# Side-chain replacements in a minibinder against a Stappiaceae cytoplasmic protein

Target, a cytoplasmic protein from Stappiaceae: MNPDAVVAAHKLSTRQRQRYQNDTQVGCFYCEAVFLAKEIEEWCNEIGEREVTAMCPRCGIDSVISIQEVAELGVSGEEFPKLLKAMSRRWFRQ

Starting minibinder: QNLEFKKMSDKELVEKYSLKDVVLILMRPAIAAAEEDGDWEDLISRVKYQLKRVSKMSDKEKAEYIKMALETLAELYKAQN

Folding the sequences together gives this model.
């Protein structure tokens, strides 16, 4: 796992609403669940008239990232679960 | 000690732990991002929303959120050894 990707990916966990489509594949780096963006039930971060930061539908933490966006950091879809685990260890478990 | 929270009732947890501290523990990645890129406005907005949301929760829901934060601290403390 590229250590620069672990650090860079958590910066993508904010202001995602207009970047996500319903079928966007996403994951939470607190609880490591993977799901579709349409499953997100609540958004935080009041910028303008709408909340724009995704909250995980399983644990409620605003730690959601997308497979598509981390691919731009060099993380393949096969590596995505490993990225979530590495990020969870970096900030929540070590 | 840190694991005693697992025996506490929902009401005991809500009375003992500050919701502000709990929210900040669970937002450690967001705090780290703000420290690196200087986007404190984003962080403050997220913290304000989460604190407002959690403060309106039932005691049961608050206790669940508190337990998540305490489990996170326990794991981080364990990792120091």

All structures and binding outcomes here were computed predictions, not measurements.

## 1. p.Arg46Gln, p.Leu76Lys

The p.Arg46Gln, p.Leu76Lys mutant was predicted to bind less strongly than the starting design, which remained the current lead. Binder Arg46, in helix 4, had formed a salt bridge with target Asp62 and a hydrogen bond with target Thr14. Binder Leu76, in helix 5, had rested against target Phe92, Arg93 and Gln94. The mutant could not be placed reliably, but either removing the first charge or burying a new one may have hurt.

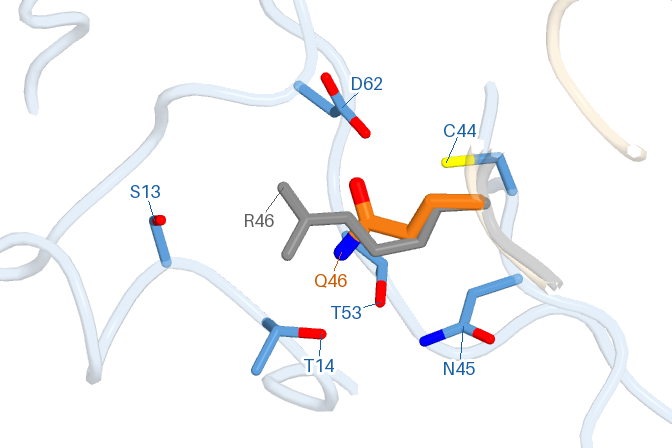
Binder p.Arg46Gln overlaid on the earlier pose, with the old side chain gray, the new one orange, and target residues including Thr14 and Asp62 blue. Throughout, dashed lines are the polar contacts of just the one model drawn; the text follows the consensus of the predictions, so the two can differ.

## 2. p.Arg28Met, p.Glu36Gln

Predicted affinity after p.Arg28Met and p.Glu36Gln was reduced. In binder helix 3, Arg28 had hydrogen-bonded to the backbone of target Trp91, and Glu36 had paired with target Lys11. Methionine's side chain cannot donate that bond, and neutral glutamine cannot form a salt bridge. Either loss could have mattered, though the new contacts were uncertain.

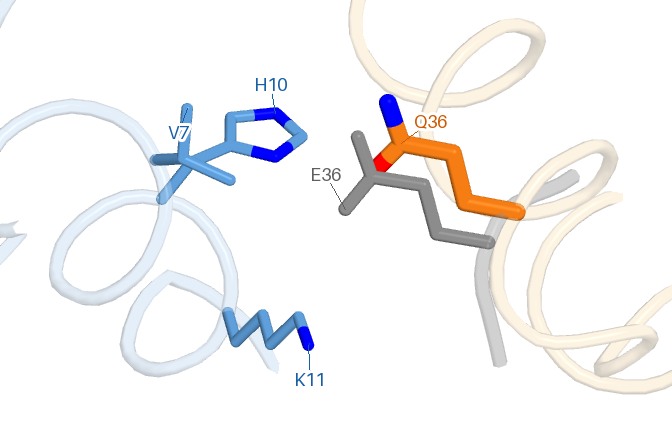
Binder p.Glu36Gln with target Val7, His10 and Lys11.

## 3. p.Pro29Arg, p.Ser45Gln, p.Tyr49Leu

The computed binding call for p.Pro29Arg, p.Ser45Gln and p.Tyr49Leu was a loss. Binder Pro29 had nestled against target Phe29, Trp91 and Phe92, an aromatic patch suited to a compact nonpolar ring. In binder helix 4, Ser45 had hydrogen-bonded to target Asn45, and Tyr49 to target Glu42 and the Trp43 backbone, bonds a leucine side chain cannot make. No dependable pose emerged, and the three effects could not be separated.

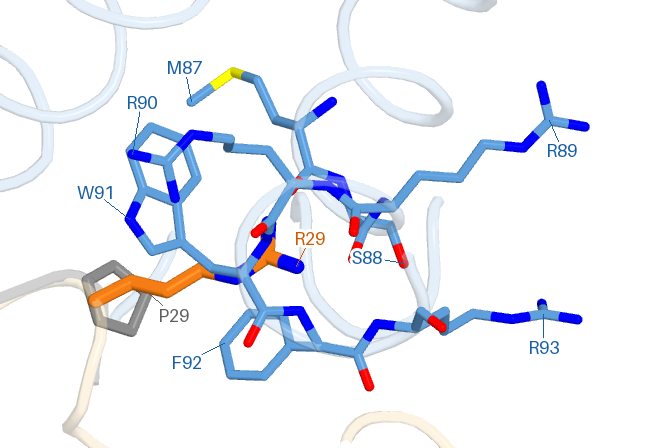
Binder p.Pro29Arg overlaid on the earlier pose, near target Arg90, Trp91 and Phe92.

## 4. p.Arg46Thr, p.Ala79Trp

With p.Arg46Thr and p.Ala79Trp, modelled affinity seemed about the same as that of the current lead, and neither replacement was kept. Threonine could not reproduce the salt bridge from binder Arg46 to target Asp62. Binder Ala79 had touched target Gln94, where tryptophan might offer more surface. Either this compensated or threonine was simply tolerated; the mutant's placement was too uncertain to tell.

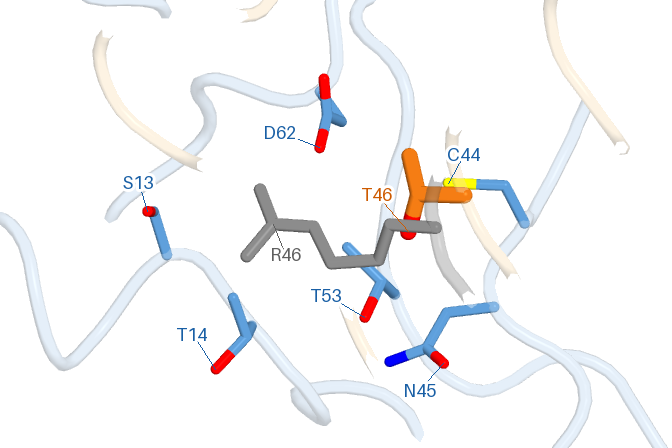
Binder p.Arg46Thr with target Thr14, Asn45, Thr53 and Asp62.

## 5. p.Pro29Met, p.Tyr49Ile

Carrying p.Pro29Met and p.Tyr49Ile, the modelled complex appeared less stable than the current lead. Besides its hydrogen bonds, binder Tyr49 had lain across target Trp43, Cys44, Glu51 and Met55, and isoleucine has neither its ring nor its hydroxyl. Methionine put a flexible chain where proline had met the target's aromatic patch. The new geometry was unresolved, but hydrophobicity alone was apparently insufficient at one or both sites.

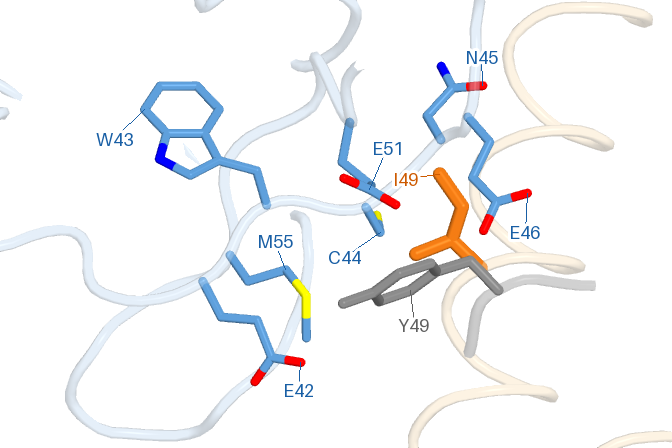
Binder p.Tyr49Ile overlaid on the earlier pose, near target Glu42, Trp43 and Met55.

## 6. p.Ser45Gln, p.Arg46Asn

The p.Ser45Gln, p.Arg46Asn mutant was expected to bind less strongly. Binder Ser45 had bonded to target Asn45 and the Glu46 backbone, while binder Arg46 reached target Asp62. Lengthening one side chain while shortening and neutralizing its neighbor may have mismatched these polar loops, although no trustworthy pose showed it.

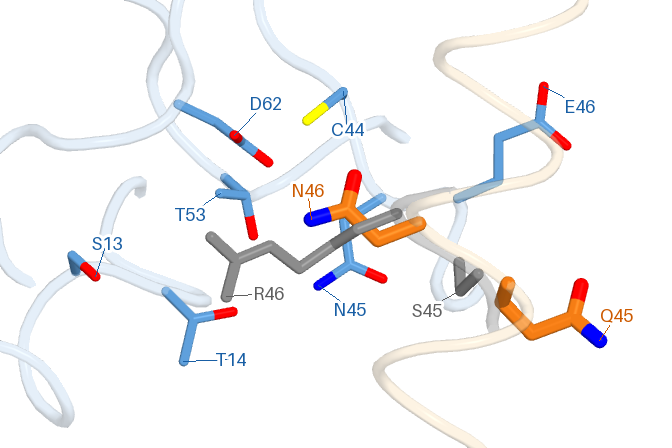
Binder p.Arg46Asn and p.Ser45Gln overlaid on the earlier pose, near target Asn45, Glu46 and Asp62.

## 7. p.Arg46Gln, p.Arg53Glu

After p.Arg46Gln and p.Arg53Glu, computed affinity fell. Binder Arg46 and Arg53 had formed salt bridges with target Asp62 and Glu42, respectively. The mutant's contacts could not be established, but it lacked both positive charges and may have set a carboxylate against an already acidic surface.

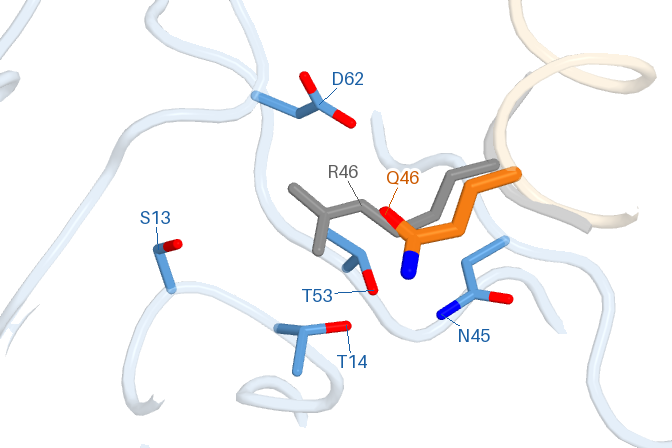
Binder p.Arg46Gln overlaid on the earlier pose, near target Thr14, Asn45 and Asp62.

## 8. p.Ile44Glu, p.Gln50Asn

For p.Ile44Glu and p.Gln50Asn, the binding prediction was a gain, and this mutant became the current lead. In binder helix 4, Gln50 had leaned on target Met55, whereas the shorter Asn50 hydrogen-bonded to target Asp62. Binder position 44 made no lasting target contact before or after. Elsewhere, binder Pro29 gained packing against target His10, while the lost contacts included the bond from binder Asp42 to target Thr14. The new pairing of amide and carboxylate plausibly helped, but was not tested alone.

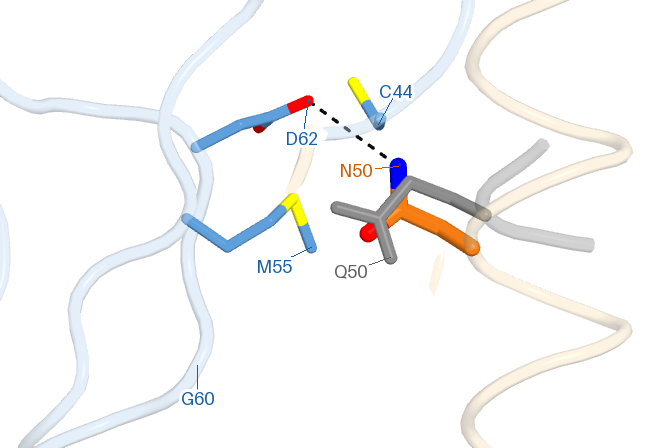
Binder p.Gln50Asn with target Cys44, Met55, Gly60 and Asp62.

## 9. p.Ala30Gly, p.Ser45Tyr, p.Arg46Asn

With p.Ala30Gly, p.Ser45Tyr and p.Arg46Asn, predicted affinity seemed far lower than that of the current lead. There, binder Ala30 had grazed target His10, binder Ser45 had met target Ile47, and binder Arg46 still paired with target Asp62. Glycine may have loosened helix 3, tyrosine may have crowded the target loop, and asparagine removed a charge. Without a reliable pose, the cause stayed open.

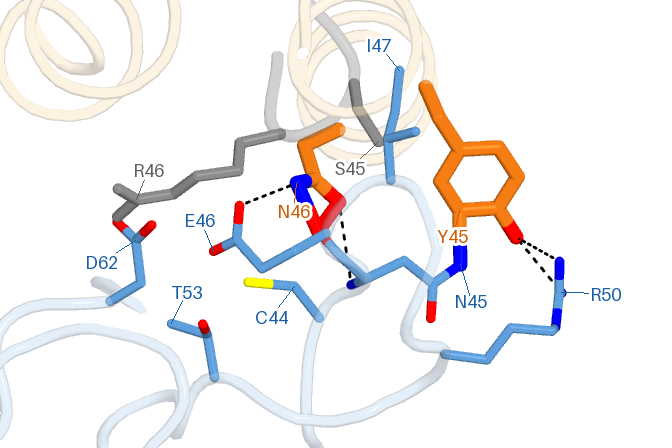
Binder p.Arg46Asn and p.Ser45Tyr with target Glu46, Ile47 and Asp62.

## 10. p.Glu36Asp, p.Met68Phe

Carrying p.Glu36Asp and p.Met68Phe, the computed complex appeared less stable than the current lead. Binder Asp36 preserved the salt bridge to target Lys11. In binder helix 5, Met68 had fitted against target Tyr30, Cys59 and Ile61, with its backbone hydrogen-bonded to Tyr30; Phe68 kept only the Tyr30 packing. Binder Tyr65 also lost contact with target Ile61. This suggested that a rigid ring fitted less well than flexible methionine, though the two replacements were not separated.

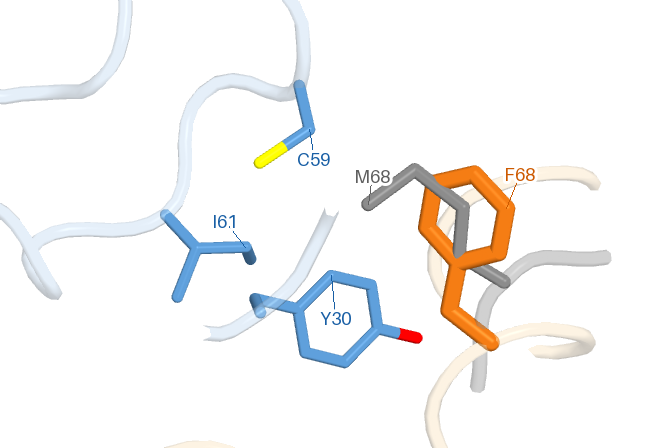
Binder p.Met68Phe with target Tyr30, Cys59 and Ile61.

## 11. p.Ala33Asp, p.Met68Tyr, p.Glu75Leu

The p.Ala33Asp, p.Met68Tyr, p.Glu75Leu mutant was predicted to bind far less strongly. Binder Ala33 had brushed target His10, and binder Glu75 had lain against target Arg93. The new arrangement was uncertain. Another ring at binder position 68 may have fitted poorly beside target Tyr30 and Ile61, aspartate may have weakened helix 3, and leucine offered the target arginine no complementary charge.

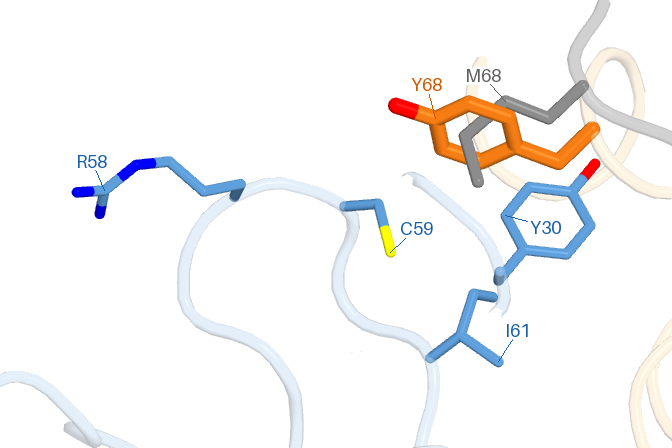
Binder p.Met68Tyr with target Tyr30, Arg58, Cys59 and Ile61.

## 12. p.Leu26Met, p.Pro29Phe, p.Ala30Asp

Modelled affinity after p.Leu26Met, p.Pro29Phe and p.Ala30Asp was greatly reduced. Along binder helix 3, Leu26 had contacted target Tyr30 and Ile61, Pro29 had occupied the aromatic patch, and Ala30 had skimmed target His10. Added bulk and charge may have disrupted this largely nonpolar face, but no credible placement was available to check.

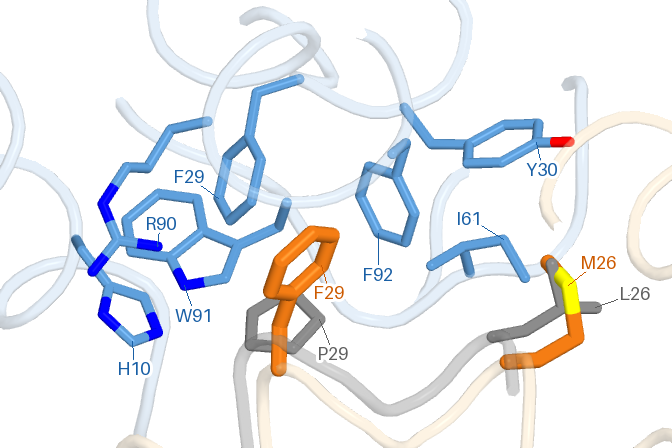
Binder p.Pro29Phe and p.Leu26Met overlaid on the earlier pose, near target Phe29, Tyr30, Ile61 and Trp91.

## 13. p.Ser58Pro, p.Glu64Lys

The computed binding call for p.Ser58Pro and p.Glu64Lys was a gain, and both joined the current lead. Neither original residue had held a target contact. Binder Pro58, in a loop, still made none, while binder Lys64 just reached target Arg58 and Cys59. Binder Thr72 gained a hydrogen bond to target Tyr30, but binder Arg46, Tyr49 and Asn50 lost hydrogen bonding. These mixed changes did not clearly explain the result; proline may have stiffened the loop.

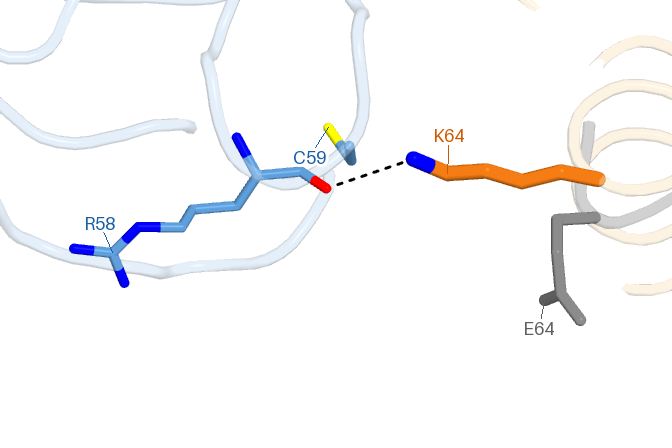
Binder p.Glu64Lys with target Arg58 and Cys59.

## 14. p.Glu4Asn, p.Asp10Pro, p.Met27Ala

With p.Glu4Asn, p.Asp10Pro and p.Met27Ala, predicted affinity seemed far higher than that of the current lead, and all three were carried forward. These positions, in binder helices 1, 2 and 3, had no persistent target contact before or after. Binder Ala32 and Glu36 gained packing against target Trp91 and Lys11, respectively, although binder Leu26 left target Tyr30 and binder Arg28 approached the like charge of target Arg90. Helix 3 may have settled differently, but the contacts did not account for so large a change.

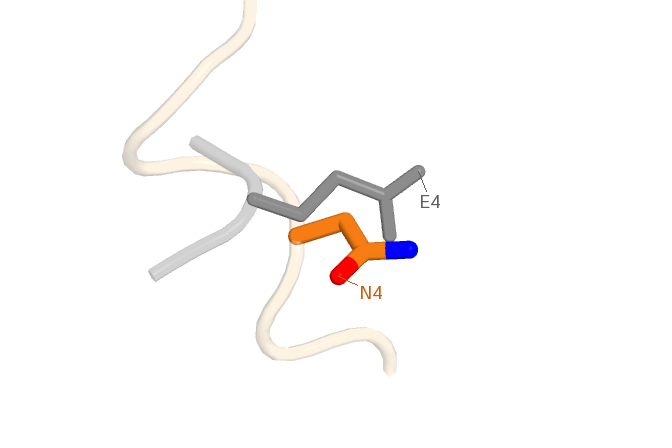
Binder p.Glu4Asn, with no target residue near enough to draw.

## 15. p.Lys20Leu, p.Trp40Tyr

Carrying p.Lys20Leu and p.Trp40Tyr, the modelled complex appeared less stable than the current lead. Neither position, in binder helices 3 and 4, steadily engaged the target in either form. Binder Leu26 regained target Tyr30, but binder Ala32 and Glu36 lost their packing against target Trp91 and Lys11, suggesting an indirect effect on how helix 3 sat.

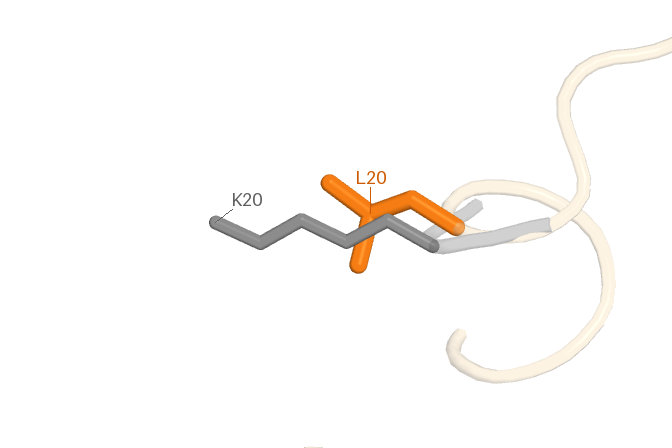
Binder p.Lys20Leu, with no target residue within drawing range.

## 16. p.Lys6Glu, p.Trp40Tyr

The p.Lys6Glu, p.Trp40Tyr mutant was expected to bind about as strongly as the current lead, which was retained. Binder position 6, in helix 1, and position 40 made no sustained target contact before or after. Tyr40 thus seemed tolerated, pointing to p.Lys20Leu as the likelier cause of the preceding loss, unless Glu6 compensated here.

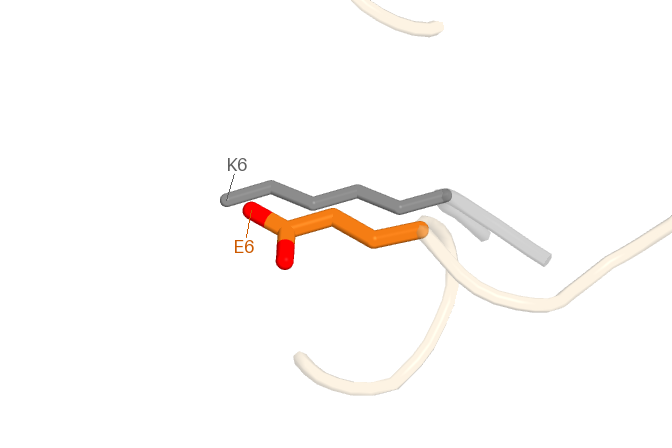
Binder p.Lys6Glu, with no target residue close enough to show.

## Overall design and the target's preferences

Mutant 14 was the best design, with predicted binding far better than at the start. It carried p.Glu4Asn, p.Asp10Pro, p.Met27Ala, p.Ile44Glu, p.Gln50Asn, p.Ser58Pro and p.Glu64Lys.

Final sequence: QNLNFKKMSPKELVEKYSLKDVVLILARPAIAAAEEDGDWEDLESRVKYNLKRVSKMPDKEKAKYIKMALETLAELYKAQN

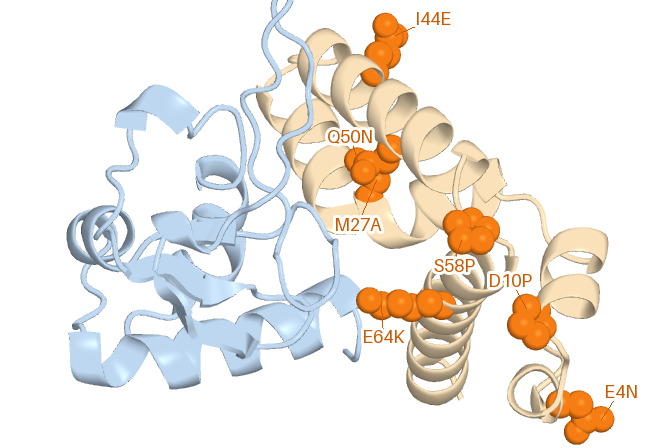
The whole final complex, with the target pale blue, the binder pale orange, and side chains that differ from the start as orange spheres.

The predictions favored a binder that combined close nonpolar packing with matched charges. Compact binder Pro29 met target His10, Phe29, Trp91 and Phe92, with small Ala32 alongside. Flexible binder Met68 covered target Tyr30 and Ile61, and binder Leu26 and Tyr65 also enclosed Ile61.

On the polar side, acidic binder Glu36 and Asp37 paired with target Lys11, and binder Asp39 and Asp42 with target Arg15. Binder Arg46 and Asn50 offered a positive charge and a short amide to target Asp62. Small binder Ser45 bonded to target Asn45, and binder Tyr49 supplied a ring and hydroxyl to target Glu42 and Trp43.

The predictions disfavored mutants with larger residues at binder positions 29 or 45, aromatic rings at 68, or aliphatic residues at 49. Those lacking Arg46 also fared worse, except for p.Arg46Thr with p.Ala79Trp. Because replacements always came in groups, these preferences remained inferences. The favored designs preserved the central contact residues and changed mostly positions outside the interface.